The surface our binder covers is a patch of helices and connecting loops on a DUF433 domain-containing protein from Sulfolobaceae. It is rich in charged side chains, with a few nonpolar ones set among them. Facing it is an antibody Fv, which we will follow through a series of variants, each made from the running best and compared with it. All the structures and outcomes here are computed predictions, and none comes from an experiment.

Here is the target: MEWKFNTSKAKPKPGPACLVDEIEETPKLRELFSRAGIKTGHGSPAHRIVSEVIIKVFKERKLTPREIAEKYSSVPNFQEILLEIVKEASRKGELSEDLINVSTLEELEERLG

And here is the starting design: VH: QVQLVQSGAEVKKPGASVKVSCKASGYNFKIFDIHWVRQAPGQGLEWMGYIFPKFGKTKYNEKFRGKATMTSDTSASTAYMELSSLRSDDTAVYYCARDNLFRSALKYWGQGTTVTVSS VL: DIVMTQSPSTLSASVGDRVTITCKASQDIYYGLAWYQQKPGKAPKLLISDTDTLESGVPSRFSGSGSGTEFTLTISSLQPDDFATYFCQQDSDGSTTFGQGTKLEIK

A model of the two together, with the target as the first chain:
């Protein structure tokens, strides 16, 4: 399934291959979202965050990694959430494989240049 | 701490234009959408569109395309909405509002700017 | 375009009553619905986002429910401060649509 969202406000639609659902429901991300008090599941707030990271930061380049981290600064452990989303999206082939080992926000920004 | 402060009330004649301002503080202005919502006297809320200030990207409710022009000045943390060719049915309160993070709602609202169009 | 239809348009009730306000979407909006309260001369105040998430500082007597195309706002025990106009709002399609409003009046 490919990312099909054309605006930052659009919600992902249900579909037979919901990669956003798969990413948000990985054990590590479920734990991180739970600790942050953020609901997971299709159409959930976690779904919107995963979608916004992948689309706005990587597909559309509308926000830098630092900018989206600043936007979500009130979310506990957001930098860890961001990096884990990037890792899982890279593992699933939606982002470059060389992002799998990125461990800091600074490193992520350097890779995206 | 997030605050949106709008310019004062305006009285205009038909055919004129008006530019309403919305000054933001307490957050990074350029990376959040600013929405404009109007409310005619005794009526409900009507979404006019939004601007994303970082790139000046806009989306308009088609009803207001050609009537409203949304701009921003990131150095002043201020959004603007200009209404052209004013008519009496443009009389309304105009609100700016900022989105609510990853939720779809509009959490932060300006106090509103009353625009009155009369002969 | 997604049309949001609220019912009733006006609701008369007494302090202590349980009241419900309904919002119907013309197509599936999943959970992307918010509720606002507006008092005369004031900007709208966000009460509930994402169907059922209560905003900070909003009394627990307010609750939201629903999914898909039908949603409700419930006030479990009406207080004097709750007399106002209530709006629902969706943004599931990248645009924003408000319902026409429900005026809640004291009986």
């Amino acid at each position: 399934m490919e990312w099909k969202f054309n605006t930052s406000k659009a919600k992902p639609k249900p579909g037979p291959a919901c990669l956003v659902d798969e990413i948000e429901e990985t054990p590590k991300l479920r734990e991180l979202f739970s600790r942050a008090g953020i609901k997971t599941g299709h159409g959930s707030p976690a779904h919107r965050i995963v979608s916004e990271v992948i689309i706005k930061v990587f597909k559309e380049r509308k926000l830098t990694p630092r900018e989206i981290a600043e936007k979500y600064s009130s979310v506990p452990n957001f930098q860890e959430i961001l990096l884990e989303i990037v890792k899982e999206a890279s593992r699933k082939g939606e982002l470059s494989e060389d992002l799998i080992n990125v461990s800091t926000l600074e490193e992520l920004e350097e890779r995206l240049g | 701490q997030v605050q949106l402060v709008q310019s004062g009330a305006e009285v205009k004649k038909p055919g004129a234009s008006v530019k309403v301002s919305c000054k933001a503080s307490g957050y990074n202005f350029k990376i959040f959408d600013i929405h404009w919502v109007r409310q005619a006297p005794g009526q409900g809320l009507e979404w006019m569109g939004y601007i994303f200030p970082k790139f000046g990207k806009t989306k308009y409710n088609e009803k207001f395309r050609g009537k409203a022009t949304m701009t921003s000045d990131t150095s002043a943390s201020t959004a603007y909405m200009e209404l052209s060719s004013l008519r009496s049915d443009d009389t309304a309160v105009y609100y700016c509002a900022r989105d609510n993070l990853f939720r779809s709602a509009l959490k932060y609202w300006g106090q509103g700017t009353t625009v009155t169009v009369s002969s | 375009d997604i049309v949001m239809t609220q019912s009733p348009s006006t609701l008369s009730a007494s302090v202590g009553d349980r009241v419900t306000i309904t919002c119907k979407a013309s197509q599936d909006i999943y959970y992307g619905l918010a509720w606002y309260q507006q008092k005369p001369g004031k900007a709208p105040k966000l009460l509930i986002s994402d169907t059922d998430t209560l905003e900070s500082g909003v009394p627990s007597r307010f609750s939201g429910s629903g999914s898909g195309t039908e949603f409700t706002l419930t006030i479990s025990s009406l207080q004097p401060d709750d007399f106002a106009t209530y709006f629902c709002q969706q943004d599931s399609d990248g645009s924003t649509t408000f319902g026409q409003g429900t005026k809640l009046e004291i009986k």

Positions are numbered sequentially along each chain, with no antibody numbering scheme. Residues marked heavy-chain or light-chain belong to the binder.

We begin in CDR-H3, with heavy-chain D to N at position 99. Predicted affinity for the target after this mutation is sharply reduced. The aspartate only grazes the target's K9, yet with asparagine the binder can no longer be placed with confidence. So faint a contact does not explain the loss, though the charge may help hold the loop in shape. We keep the aspartate.

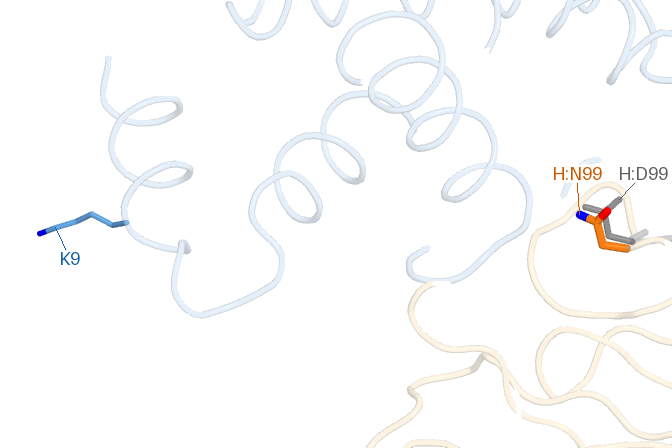
Heavy-chain D to N at position 99 is shown with target K9, with the old side chain in gray, the new one in orange and the target in blue. In every panel, a dashed line is a polar contact in that particular model; the text goes by what most predictions agree on, which may be fewer bonds.

The variant with heavy-chain K to L at position 54, in CDR-H2, is predicted to be by far the weaker binder. The lysine donates a hydrogen bond to the backbone of target K62, lies against target E67 and forms a salt bridge with it. Leucine can supply neither polar interaction, which plausibly contributes to the drop, but there is no reliable pose to inspect. The lysine stays.

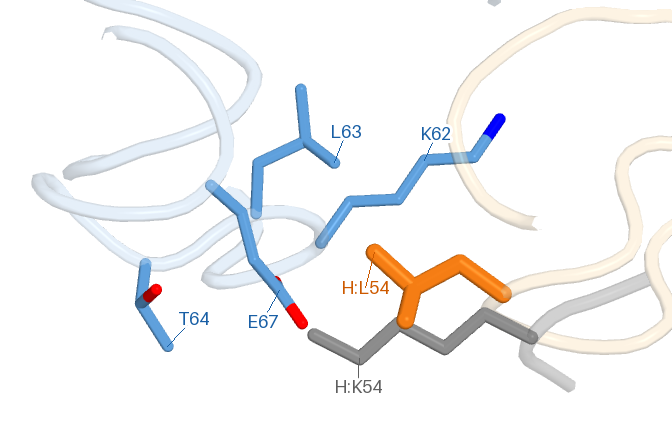
Heavy-chain K to L at position 54 is laid onto the earlier design's pose, beside target K62, L63, T64 and E67.

Now take light-chain Y to I at position 30, in CDR-L1. Against the target, this variant is predicted to perform better than the running best. The tyrosine rests on target P14, whereas the isoleucine meets target H42, and the binder shifts its position. Light-chain D50 gives up a salt bridge with target R48, but CDR-H3 gains contacts. Heavy-chain L101 makes a backbone hydrogen bond to target Y72, and heavy-chain R103 makes one to target R48 while settling against target E52. The benefit may therefore come from reseating the binder as much as from the isoleucine itself. This becomes the running best.

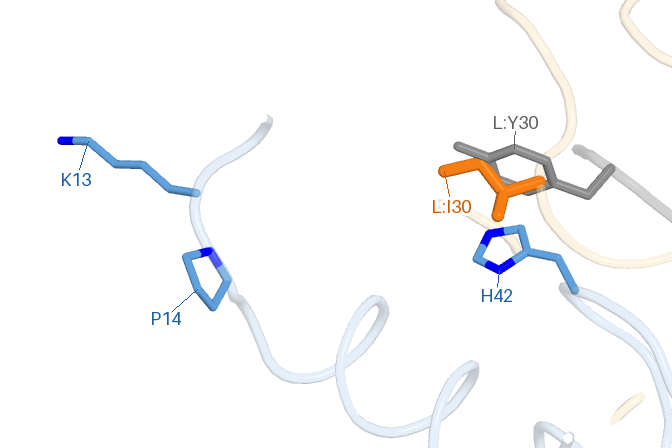
Light-chain Y to I at position 30 is shown with target K13, P14 and H42.

After heavy-chain F to L at position 102, in CDR-H3, computed affinity is greatly reduced. The phenylalanine ring sits against target P45, I49 and Y72, a largely nonpolar cluster. Leucine keeps the proline and isoleucine contacts and adds a backbone hydrogen bond to target R48, but it loses the tyrosine. Next door, heavy-chain R103 loses its backbone hydrogen bond to target R48 and its salt bridge with target E52. New light-chain contacts do not compensate. Being hydrophobic is apparently not enough here, and we keep the phenylalanine.

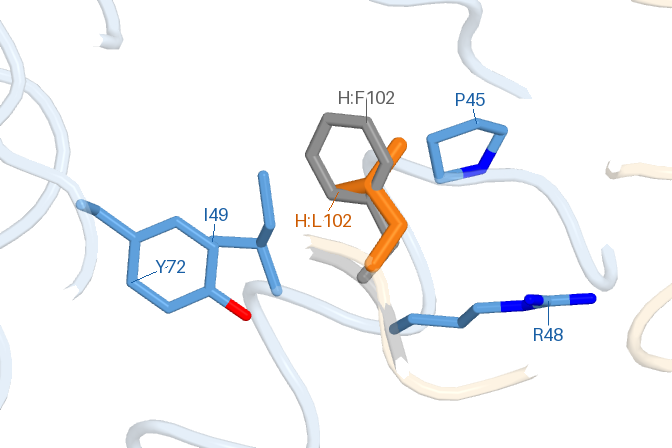
Heavy-chain F to L at position 102 is shown with target P45, R48, I49 and Y72.

The variant with heavy-chain F to D at position 102 is built from the same running best, and it is modelled as the weaker binder. Aspartate stays against target Y72 but lets go of target P45 and I49, and heavy-chain R103 again loses its backbone hydrogen bond. Notice that the charged residue costs less than leucine does. Perhaps contact with the tyrosine matters especially, and only the ring spans the whole cluster. The phenylalanine remains.

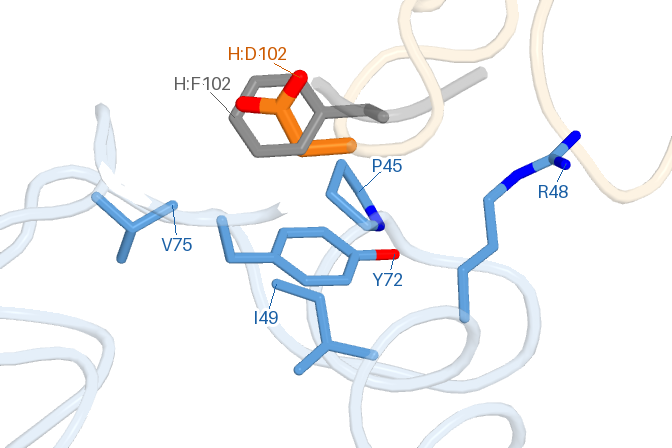
Heavy-chain F to D at position 102 is shown with target P45, R48, I49, Y72 and V75.

With heavy-chain F to W at position 55, in CDR-H2, the variant is expected to perform worse than the running best. Locally it looks attractive, since tryptophan still leans on target K62 and adds a hydrogen bond to its backbone. Over in CDR-H3, however, heavy-chain R103 loses its hold on target R48 and E52. A reasonable reading is that accommodating the larger ring disturbs the fit elsewhere. We leave this mutation behind.

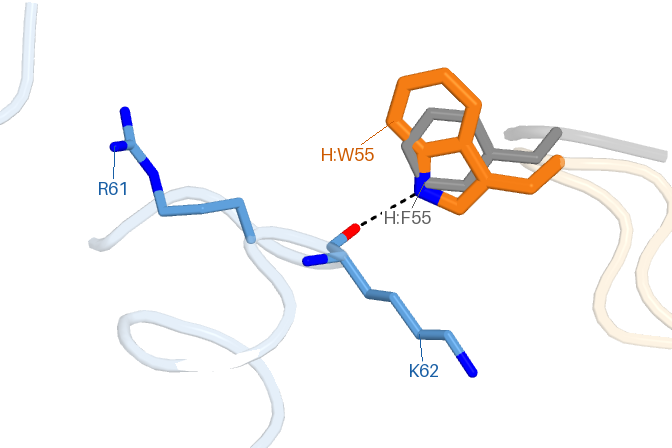
Heavy-chain F to W at position 55 is shown with target R61 and K62.

Next is heavy-chain K to S at position 54, after which predicted affinity is reduced. Serine merely brushes target K62, and the backbone hydrogen bond is gone, along with the packing and salt bridge at target E67. A small polar residue does less harm than leucine, but both results suggest that this site needs lysine's reach and positive charge. We hold on to the lysine.

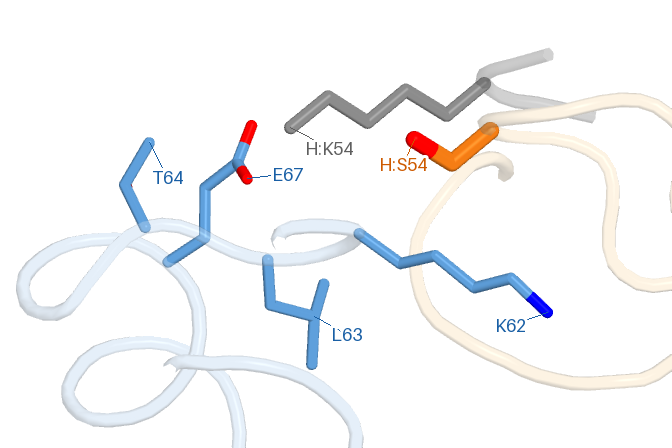
Heavy-chain K to S at position 54 is shown with target K62, L63, T64 and E67.

Moving to CDR-H1, the variant with heavy-chain I to W at position 31 is computed to be much the weaker binder. Isoleucine nestles among target L63, E67 and K71. Remember that even charged residues have nonpolar stems to pack against. With tryptophan, no dependable placement emerges, possibly because the bulky ring does not fit that space. The isoleucine stays.

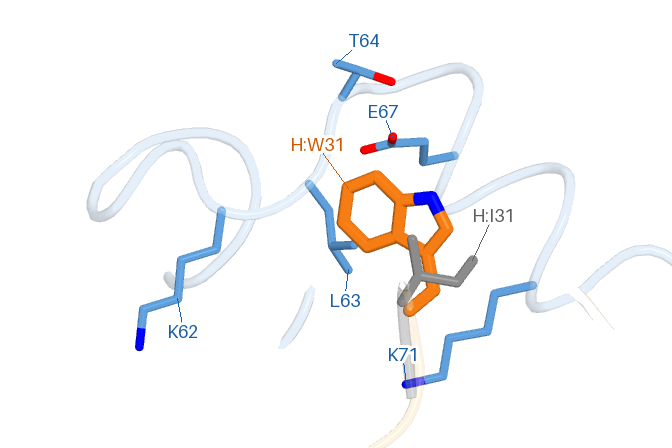
Heavy-chain I to W at position 31 is laid onto the earlier design's pose, beside target K62, L63, T64, E67 and K71.

Against the target, the variant with heavy-chain S to D at position 104, in CDR-H3, is predicted to perform on par with the running best. Serine lies against target R48, and so does aspartate. You might expect an acid beside an arginine to form a salt bridge, but none appears. Light-chain D50 does gain one with target K39, without a net benefit. We carry on with serine.

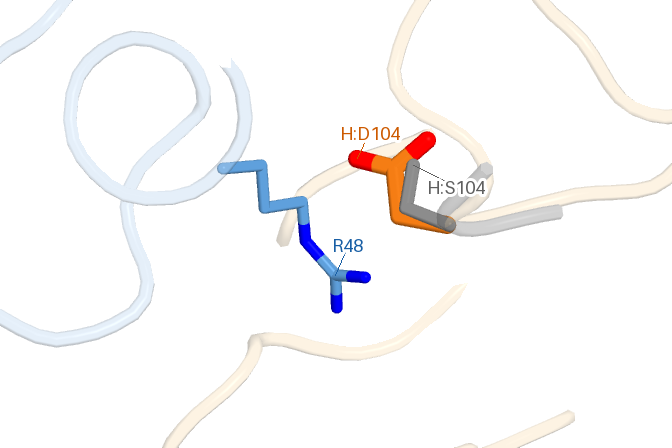
Heavy-chain S to D at position 104 is shown with target R48.

After heavy-chain L to I at position 101, in the same loop, modelled affinity is improved. Leucine touches target K71 and Y72 and makes a backbone hydrogen bond to the tyrosine. Isoleucine preserves the interactions with the tyrosine and drops the packing against the lysine, so the contacts do not account for the gain. Branching closer to the backbone might steady the loop, but that is conjecture. This variant is the new running best.

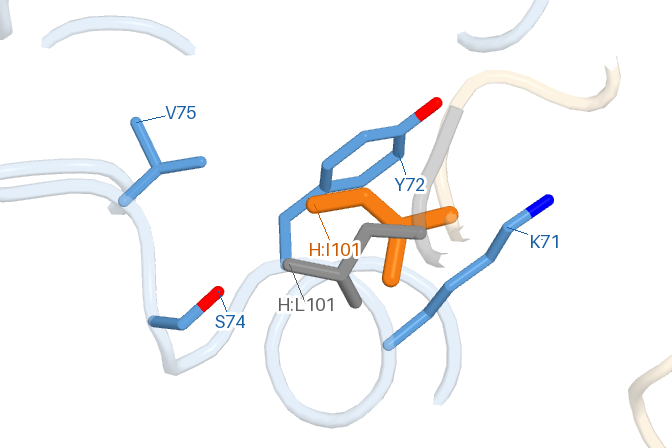
Heavy-chain L to I at position 101 is shown with target K71, Y72, S74 and V75.

The variant with heavy-chain S to G at position 104 is built from that design, and it is predicted to be the weaker binder. Where serine rests against target R48, glycine hardly reaches it, and heavy-chain F102 also loses contact with target I38. Since aspartate is tolerated here, the position seems to need some side chain, either to meet the arginine or to limit the loop's flexibility. Serine is retained.

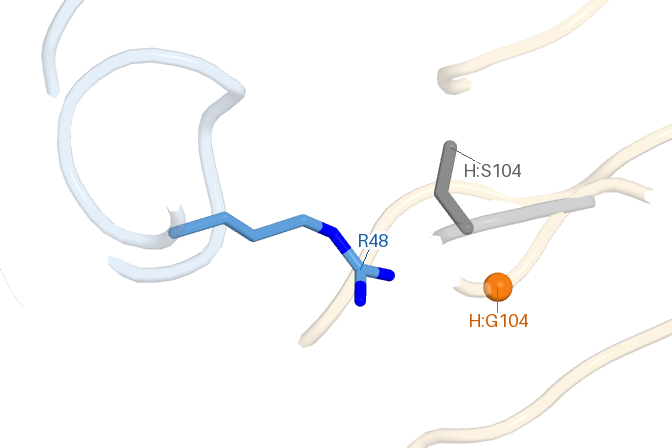
Heavy-chain S to G at position 104 is shown with target R48.

Back in CDR-H2, the variant with heavy-chain K to G at position 57 is expected to perform about as well as the running best. The lysine lies against target K62, putting positive charges close together, while glycine makes no lasting contact with the target. Relief from repulsion and loss of packing may roughly cancel. The running best is unchanged.

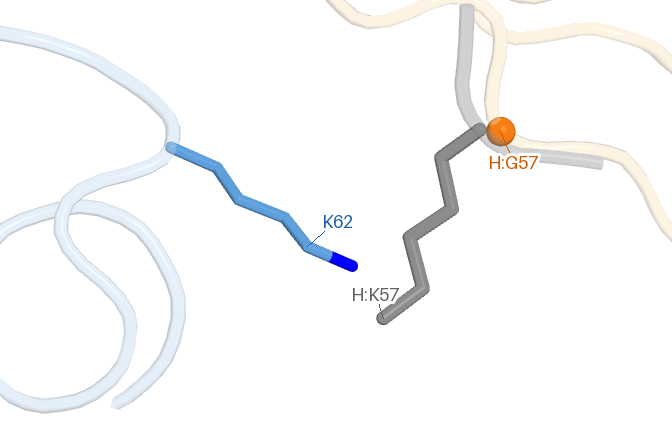
Heavy-chain K to G at position 57 is shown with target K62.

After heavy-chain K to D at position 57, predicted affinity for the target is improved. The like-charge pairing with target K62 gives way to a salt bridge. Glycine is a useful comparison: simply removing the lysine makes no clear difference, so the gain probably comes from supplying the opposite charge. The aspartate joins the running best.

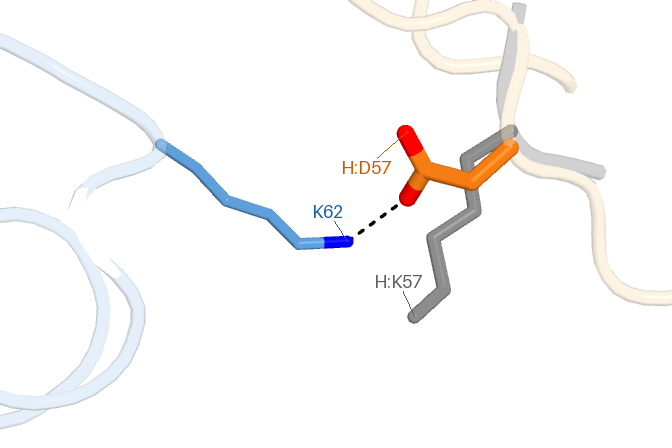
Heavy-chain K to D at position 57 is shown with target K62.

The variant with heavy-chain R to S at position 103, in CDR-H3, is modelled as the weaker binder. Arginine makes a backbone hydrogen bond to target R48 and both packs against and forms a salt bridge with target E52, although it sits near the positive target residues K56 and K71. Serine is left with a glancing touch on target R48, and heavy-chain S104 loses its packing there too. The arginine's attractions appear to outweigh its repulsions, and it stays.

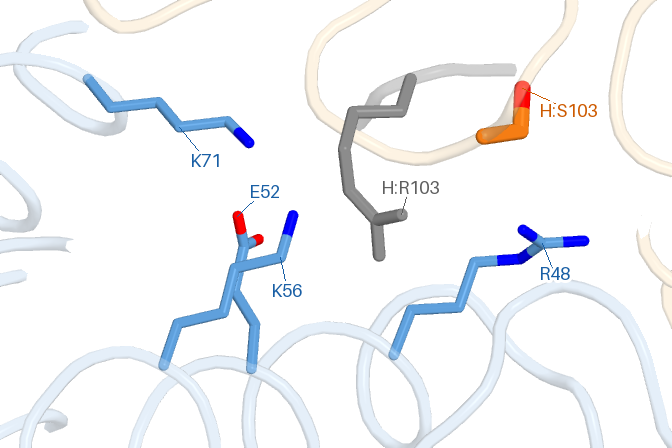
Heavy-chain R to S at position 103 is shown with target R48, E52, K56 and K71.

Against the target, the variant with heavy-chain I to R at position 31 is predicted to perform far worse than the running best. Isoleucine fits against target L63, E67 and K71. Arginine could in principle pair with the glutamate, but the complex has no trustworthy pose. Together with the tryptophan result, this suggests a site suited to a compact nonpolar side chain. We keep the isoleucine.

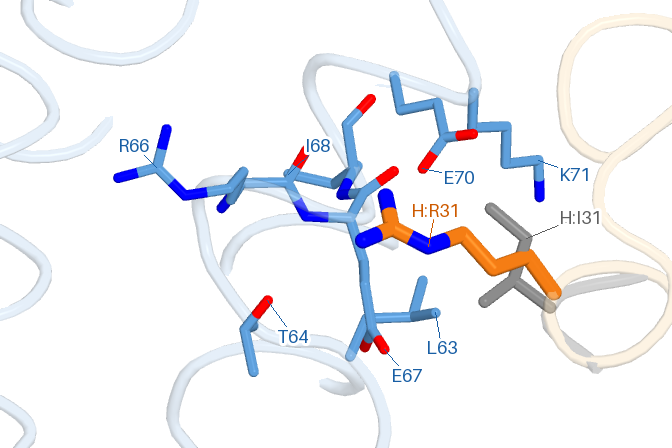
Heavy-chain I to R at position 31 is laid onto the earlier design's pose, beside target L63, T64, R66, E67, I68, E70 and K71.

The best design overall carries light-chain Y to I at position 30, heavy-chain L to I at position 101 and heavy-chain K to D at position 57. It is predicted to bind far better than the starting design, and its interface is modelled with confidence.

Here is its sequence: VH: QVQLVQSGAEVKKPGASVKVSCKASGYNFKIFDIHWVRQAPGQGLEWMGYIFPKFGDTKYNEKFRGKATMTSDTSASTAYMELSSLRSDDTAVYYCARDNIFRSALKYWGQGTTVTVSS VL: DIVMTQSPSTLSASVGDRVTITCKASQDIIYGLAWYQQKPGKAPKLLISDTDTLESGVPSRFSGSGSGTEFTLTISSLQPDDFATYFCQQDSDGSTTFGQGTKLEIK

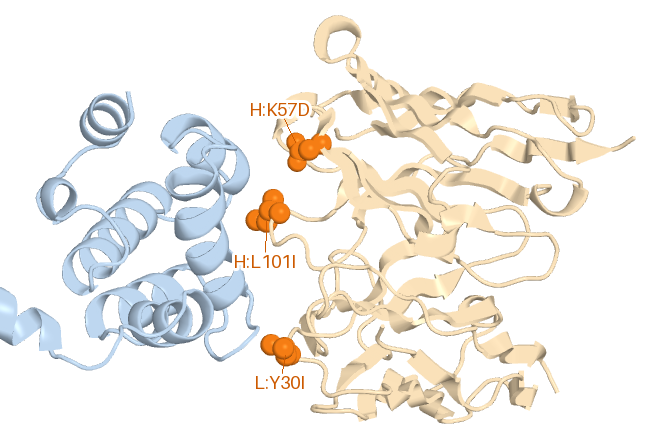
The whole final complex is shown with the target in pale blue, the binder in pale orange and the side chains that differ from the start as orange spheres.

So what does this target want from a binder? Around target K62, L63, E67 and K71, the predictions favor compact packing flanked by matched charges: heavy-chain I31 for the nonpolar fit, heavy-chain K54 reaching the glutamate, and heavy-chain D57 pairing with target K62. In CDR-H3, they favor an aromatic heavy-chain F102 across target P45, I49 and Y72, a branched heavy-chain I101 against that tyrosine, and a long, positive heavy-chain R103 reaching target E52. Serine or aspartate serves at heavy-chain position 104, beside target R48. Light-chain position 30 does better with isoleucine, against target H42, than with tyrosine.

On the heavy chain, the predictions argue against bulkier residues at positions 31 and 55, removing the charges at 54 and 103, giving up the ring at 102, and glycine at 104. They also favor leaving heavy-chain D99 alone, even though it scarcely meets the target.